# Interface mutations in a minibinder directed at Vibrio ribosome recycling factor

## Target and site

The target was ribosome recycling factor from Vibrio; the chain modelled may be a single domain of the protein.

Target sequence: MLSVQLNSFVHRVADKQHVLSLVQACGVSLKRIRRSRHWLLSGEEQNLRQLHQQLSADYYWIQLAIEKQLPAPKATPAEVIAQHPGISALALVDMCGCSLSEARQAIDLAEGFE

The site combined two kinds of surface. One was basic, with R12 on a helix, R32 on a strand, R37 in a loop and K68 on a helix. The other was a helical patch containing Y60, W61 and L64, with the acidic E67 close by in sequence. H11, on a helix, and N7 and S8, near the start of the chain, completed much of the remainder.

The binder was a 91-residue minibinder with an acidic N-terminal tail followed by helices. Helices 1 and 4 supplied most of its modelled contacts.

Starting binder: GEEEEEEEEEEEEEMSEEERREARAMRRLFAEYSSRKGIEELAAMSEAEREAFFRREARRNPPRVMKWFREDALANIEHYLAQQRRAAAAQ

Here is the predicted structure of the unmutated complex.
Amino acid sequence: MLSVQLNSFVHRVADKQHVLSLVQACGVSLKRIRRSRHWLLSGEEQNLRQLHQQLSADYYWIQLAIEKQLPAPKATPAEVIAQHPGISALALVDMCGCSLSEARQAIDLAEGFE
Amino acid sequence: GEEEEEEEEEEEEEMSEEERREARAMRRLFAEYSSRKGIEELAAMSEAEREAFFRREARRNPPRVMKWFREDALANIEHYLAQQRRAAAAQ
């Protein structure tokens, strides 16, 4: 469960119902923070990634807010592998914060897809 | 402390004149500069150009709105530019 604060949401979105519908369709919760002009997205990482994919360019600031809270985007395993050919799975885990399983899968895809 | 009730109805109907001015200014500035195009425009500016832009906007917008807008815009630009560097390295 991740939480993403959407700063000044009340003032930034003209079509609030459209955004609420999209968020609900992705299985994410969007609620006003009590006594605040900010709102809070809450959801599982996979659901937030789906929402990120579906947001239009008018909501790019929401996409950026999601990206800041997602654990992987500092450097993707693919990006690290491209800069460090031959990197071990353990080193990739350390640099990206991904699981060992994810690191092995990324190495397999990048070098030895099958 | 202070209790700011959940005043969604009252905020829309009973906002002070200053709050209404701030809301209008925020809607205008953030609507233009919260889209991908708007953030790309700000990111393409030099540091000096961005400071000149913020100074121009500060002349016609409430100070509290400019504080929030500047903080938001700079954070978005920083994140956007970091992504561009990441994407360039992946090529």

Both the complexes and the binding outcomes described here were computed from models of target and binder; nothing was measured. Each candidate was compared with the template, meaning the best design reached up to that point.

## H79L

The H79L mutation replaced a helix 4 histidine that lay against target L64, E67 and K68 and hydrogen-bonded to E67. Leucine is greasy and cannot form that side-chain hydrogen bond. With H79L, the binder was predicted to bind the target just as before, and the template was retained. L79 still covered L64 and K68, while neighbouring N76 lost its contacts with both residues. The retained packing may have offset the lost polar contacts.

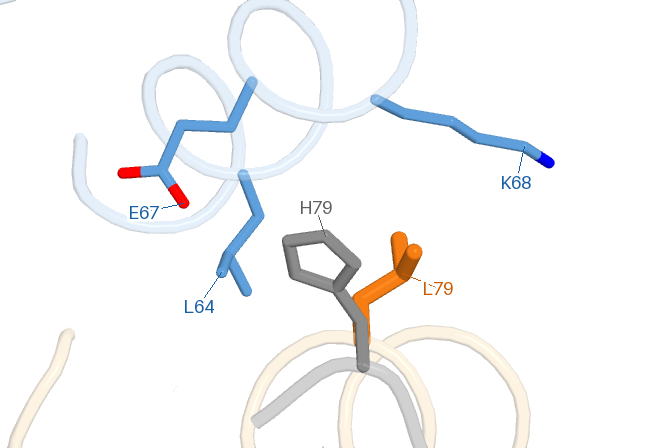
H79L, with the old side chain in gray, the new one in orange and target residues L64, E67 and K68 in blue. Each close-up shows one of several predicted models, with close polar atoms joined by dashes; only those that persist from model to model count as bonds in the text.

## E3S

E3 sat in the N-terminal tail and had no steady contact with the target. The E3S mutation exchanged its negative charge for a small, neutral hydroxyl group. One would expect the E3S candidate, compared with the template, to bind the target just as tightly. The template did not change. S3 also had no steady target contact, which probably explains the indifference.

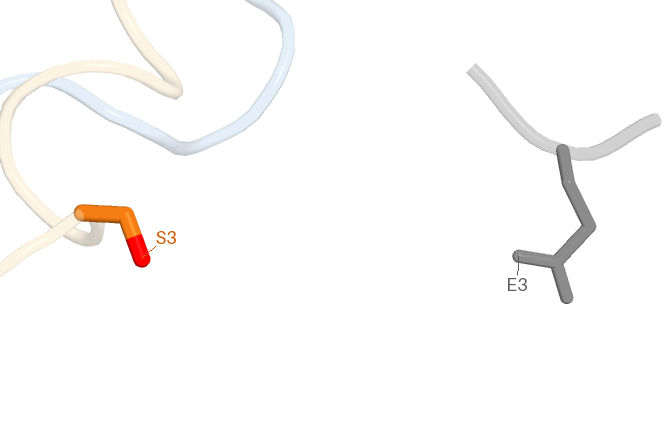
E3S, with the old binder laid onto the new pose; no target residue is close enough to be drawn.

## S34L + D72T

This candidate carried two mutations. On helix 1, S34 hydrogen-bonded to target R12, packed against W61 and shared a backbone-to-backbone hydrogen bond with W61. On helix 4, D72 formed a salt bridge with R12. S34L substituted a bulky greasy side chain for a small polar one, and D72T removed a negative charge. When S34L + D72T was introduced into the template, predicted binding declined sharply, so neither mutation was kept. The model gave no reliable placement for the new side chains. Loss of polar and charged partners for R12 is a plausible cause, but the pair could not show how much each mutation contributed.

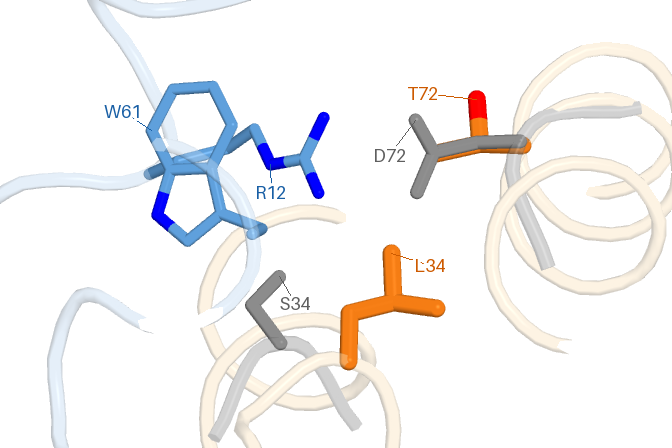
S34L + D72T, with the variant laid onto the earlier design's pose and target residues R12 and W61 shown.

## E5R

E5, another tail residue, had no steady target contact. E5R reversed its charge from negative to positive. For the binder carrying E5R, the predicted association with the target was on par with the template, which remained in place. R5 made no steady contact either, so this part of the tail probably lay too far from the target for its charge to matter much.

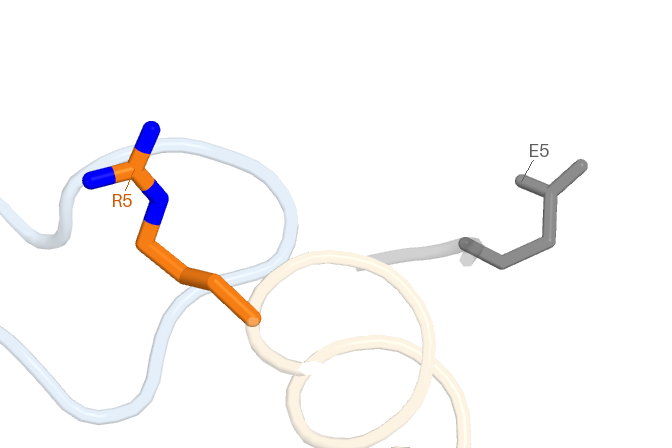
E5R, with the old binder laid onto the new pose; no target residue is close enough to be drawn.

## M26L + H79Y

M26, on helix 1, packed against target H11, while H79 retained the contacts with L64, E67 and K68 described above. M26L exchanged one greasy side chain for another, and H79Y put a larger aromatic ring with a hydroxyl group on helix 4. With M26L + H79Y, the binder was predicted to bind the target just as before, and neither mutation was adopted. The pose shifted. L26 touched R12 as well as H11, and Y79 reproduced the histidine's contacts, including the hydrogen bond to E67. Q83 lost its own hydrogen bond to E67. The similar contacts at both positions probably account for the result, although the two effects were not separated.

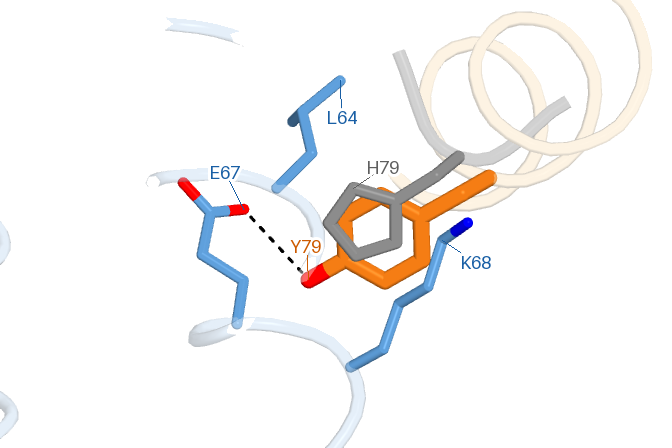
The H79Y position, shown with target residues L64, E67 and K68.

## S34L

Here S34L stood alone, with D72 intact. As before, S34 contributed a hydrogen bond to target R12, packing on W61 and a backbone-to-backbone hydrogen bond with W61. One would expect the S34L candidate, compared with the template, to bind the target more weakly. Serine was therefore kept. The new side chain again lacked a trustworthy placement. Leucine cannot replace serine's side-chain hydrogen bond, which may be part of the cost. The drop was smaller than for S34L + D72T, consistent with D72T having added harm of its own.

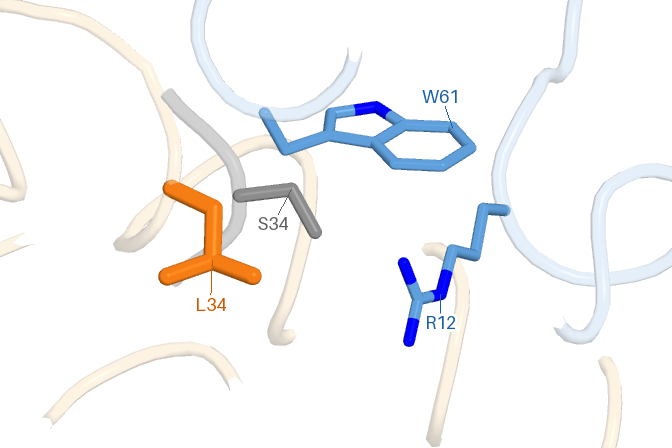
S34L, shown with target residues R12 and W61.

## N76D

N76, on helix 4, packed on target L64 and hydrogen-bonded to K68. N76D kept nearly the same size and shape but introduced a negative charge. When N76D was introduced into the template, predicted binding improved greatly, and D76 was carried forward. The pose shifted, and D76 formed a salt bridge with R12. D72 gave up its own bridge to R12 and hydrogen-bonded to S8, E71 bridged to R37, and I39 packed on W61. H79 lost its contacts with E67. A further acid facing a basic surface is the likeliest reason, though the shift in pose may have contributed.

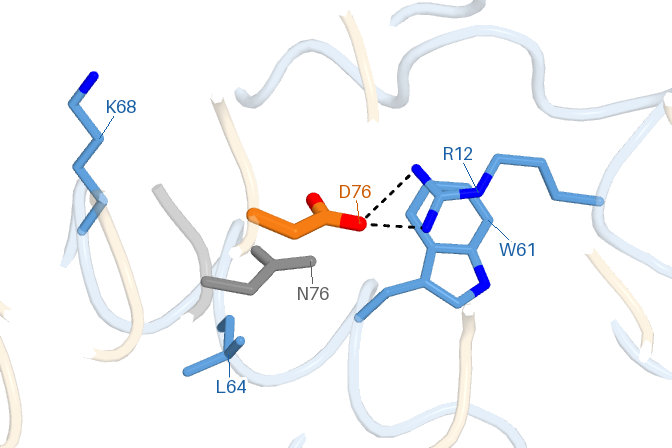
N76D, shown with target residues R12, W61, L64 and K68.

## W68V

In the updated template, W68 on helix 4 packed on target H11 and R37. W68V replaced its broad aromatic surface with a small greasy side chain. For the binder carrying W68V, the predicted association with the target was disfavored relative to the template, so W68 stayed. V68 still touched R37 but no longer reached H11, and the salt bridge between D72 and R37 was also lost. The smaller side chain probably covered too little of the target.

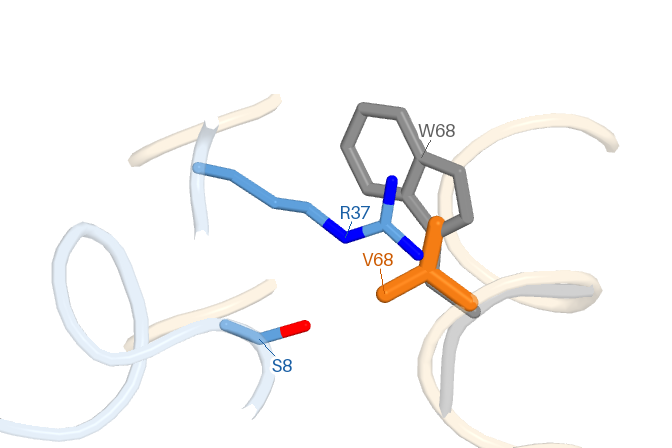
W68V, with the old binder laid onto the new pose and target residues S8 and R37 shown.

## F30D + Y80F

F30, on helix 1, packed on target R12, and Y80, on helix 4, packed on Y60. F30D replaced an aromatic ring with an acid, while Y80F removed only a hydroxyl group. With F30D + Y80F, the binder was predicted to bind the target less avidly, and both original residues were retained. D30 gained a salt bridge with R12 and F80 still packed on Y60, but S34 lost its backbone hydrogen bond with W61. The new charge pair evidently did not compensate for what was lost, perhaps including the aromatic ring at position 30. The pairing left the separate effects unresolved.

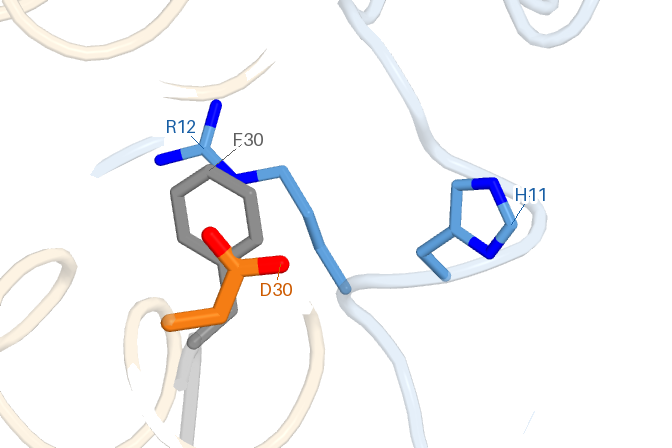
The F30D position, shown with target residues H11 and R12.

## A31Q + Q83R

A31, on helix 1, had no steady target contact. Q83, on helix 4, hydrogen-bonded to target Y60 and E67. A31Q added a longer polar side chain, and Q83R added a long, positively charged one. One would expect the A31Q + Q83R candidate, compared with the template, to bind the target more tightly. Both mutations were carried forward. R83 kept the hydrogen bond to Y60, packed on L64 and E67, and formed a salt bridge with E67; R86 also bridged to E67. Q31 still touched nothing steadily. Opposite charges meeting at E67 offer the likelier explanation, but neither mutation was tested alone.

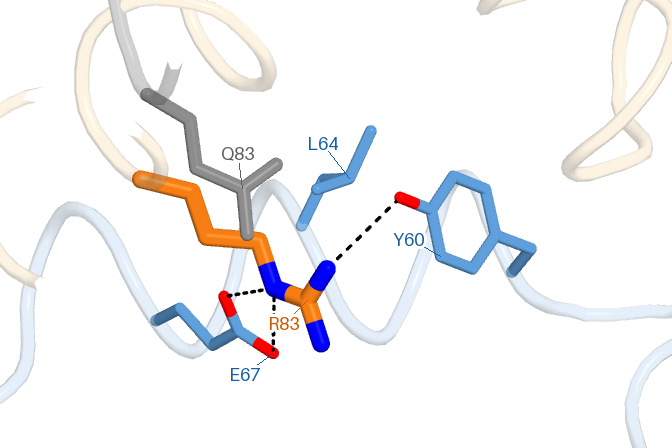
The Q83R position, shown with target residues Y60, L64 and E67.

## I39L

I39, on helix 2, packed on target Y60, W61 and L64. I39L kept the size and greasiness of the side chain but moved its branch point. When I39L was introduced into the template, predicted binding declined, and isoleucine was kept. L39 touched only Y60, and S34 lost its backbone hydrogen bond with W61. The altered side-chain shape probably fitted this patch less well.

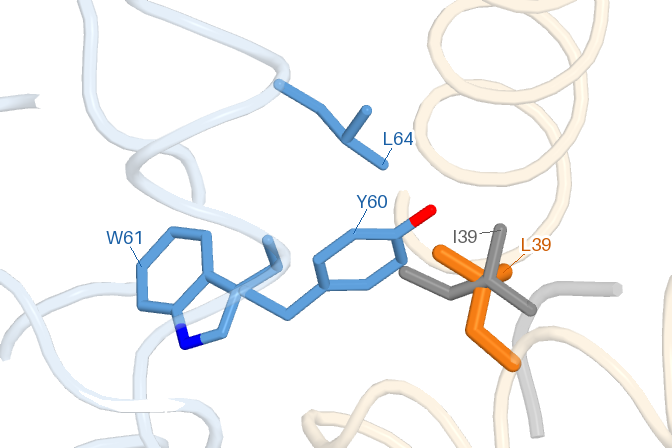
I39L, shown with target residues Y60, W61 and L64.

## W68F

W68 still packed on target H11 and R37. W68F preserved an aromatic ring, but a smaller one than tryptophan's. For the binder carrying W68F, the predicted association with the target was disfavored relative to the template, so W68 again remained. F68 contacted R37 but not H11, as V68 had done. Size therefore seems to matter here, since aromatic character alone did not preserve the contact.

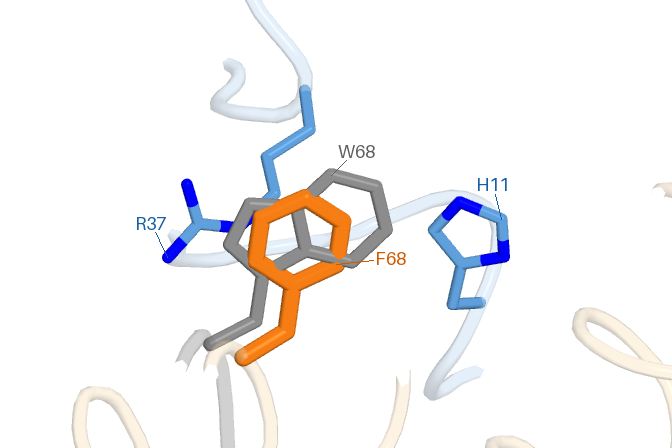
W68F, shown with target residues H11 and R37.

## R86A

R86, near the end of helix 4, packed on target E67 and formed a salt bridge with it. R86A cut the side chain back to a methyl group. With R86A, the binder was predicted to bind the target less avidly, and arginine was retained. A86 had no steady contact. H79 now packed on E67 but left A65, and the bridge between D72 and R37 disappeared. Loss of the positive charge facing E67 is the simplest explanation.

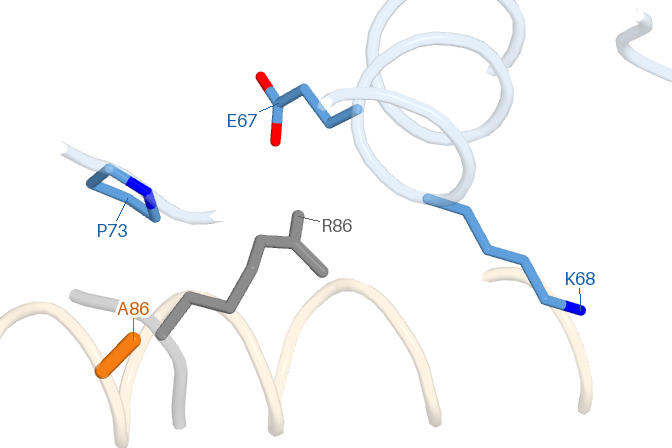
R86A, shown with target residues E67, K68 and P73.

## S35V

S35, in the loop after helix 1, made only marginal contact with target Y60. S35V replaced its hydroxyl group with a larger, greasy side chain. One would expect the S35V candidate, compared with the template, to bind the target more tightly. V35 was carried forward. It packed on D58, a contact serine had not made. The added bulk may have filled space at the edge of the interface, although one contact with an acidic residue explains the gain only in part.

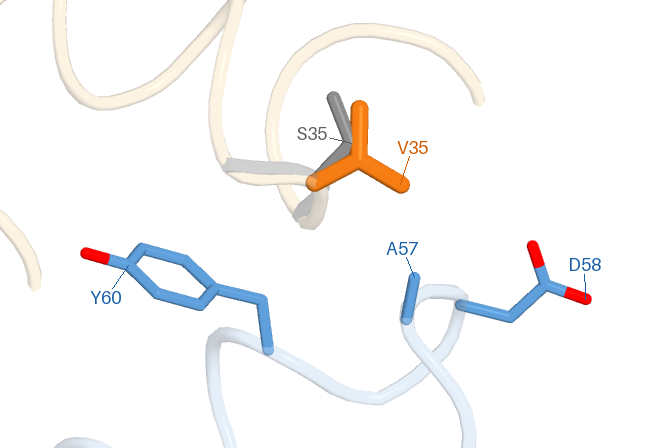
S35V, shown with target residues A57, D58 and Y60.

## R86M

In the new template, R86 still formed its salt bridge with target E67. R86M kept a long side chain but removed the charge. When R86M was introduced into the template, predicted binding declined, and R86 stayed. M86 packed on A72 instead. Since both the short alanine and the long methionine were disfavored, the charge itself appears to be what counted.

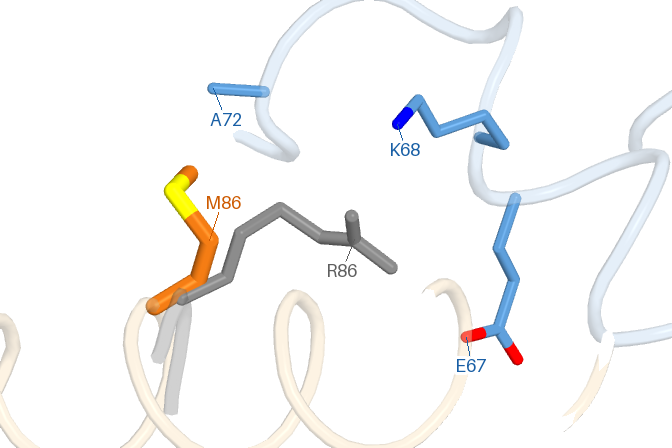
R86M, shown with target residues E67, K68 and A72.

## F30Q

F30 continued to pack on target R12. F30Q replaced the ring with a polar, uncharged side chain. For the binder carrying F30Q, the predicted association with the target was disfavored relative to the template, and phenylalanine was kept. Q30 both packed on and hydrogen-bonded to R12. However, S34 lost its hydrogen bonds to R12 and W61, and V35 lost D58. As with aspartate, a polar contact with R12 did not make up for the missing aromatic ring.

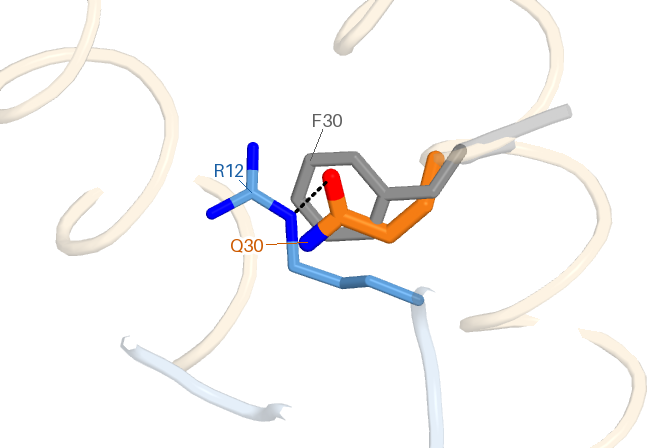
F30Q, shown with target residue R12.

## D72S

By this stage, D72 packed on target N7, hydrogen-bonded to S8 and formed a salt bridge with R37. D72S left a shorter, uncharged side chain. With D72S, the binder was predicted to bind the target far less avidly, and aspartate was retained. S72 made only faint contact with N7, S8 and R12. E78 also lost its salt bridge with K68, and H79 lost A65. Removing a negative charge from a basic surface probably accounts for much of the damage.

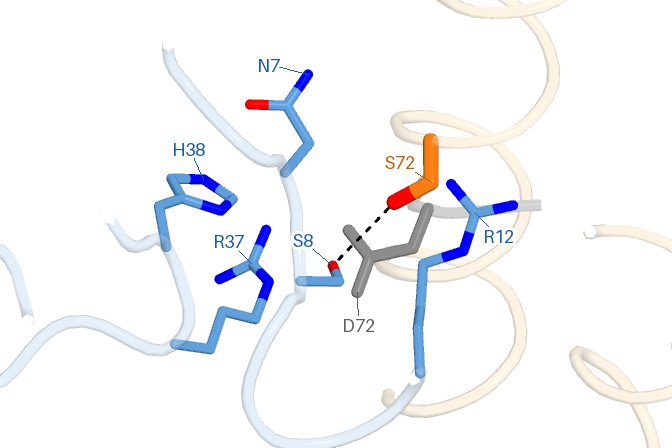
D72S, shown with target residues N7, S8, R12, R37 and H38.

## Final design

The best design overall was the starting binder carrying N76D + A31Q + Q83R + S35V. It was predicted to bind far better than the starting binder, and its modelled interface was confident.

Final binder: GEEEEEEEEEEEEEMSEEERREARAMRRLFQEYSVRKGIEELAAMSEAEREAFFRREARRNPPRVMKWFREDALADIEHYLARQRRAAAAQ

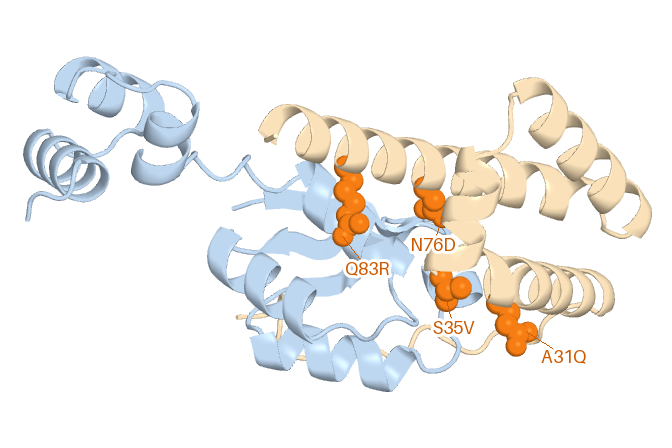
The whole final complex, with the target in pale blue, the binder in pale orange and the side chains that differ from the start as orange spheres.

## What this target wants from a binder

The predictions favor acids on helix 4 facing the target's basic surface. D76 paired with R12, and D72 with S8 and R37. Serine at position 72 was strongly disfavored, and threonine appeared only in a poor double mutant. E71 and E78 made similar charge pairs with R37 and K68 but were never varied.

Farther along the same helix, the preferred charge reverses. R86 faced E67, and neither alanine nor methionine was an adequate substitute. R83 appears helpful for the same reason, though its benefit was never separated from that of A31Q.

Large or well-shaped greasy side chains are favored at three positions: tryptophan at 68, against H11 and R37; phenylalanine at 30, against R12; and isoleucine at 39, against Y60, W61 and L64. Smaller replacements at 68, polar ones at 30 and leucine at 39 are best avoided, with the caveat that F30D was tested only alongside Y80F. Position 34 favors a small polar serine beside R12 and W61 over leucine, while position 35 favors valine over serine.

Other positions look more tolerant. Leucine at 79 was neutral, as was tyrosine when combined with M26L, and single changes at tail positions 3 and 5 had no predicted effect. The broader lesson is to match charge to each part of the surface and preserve side-chain shape where the packing is close. A new contact is not enough if it costs established ones, as both replacements at position 30 suggest.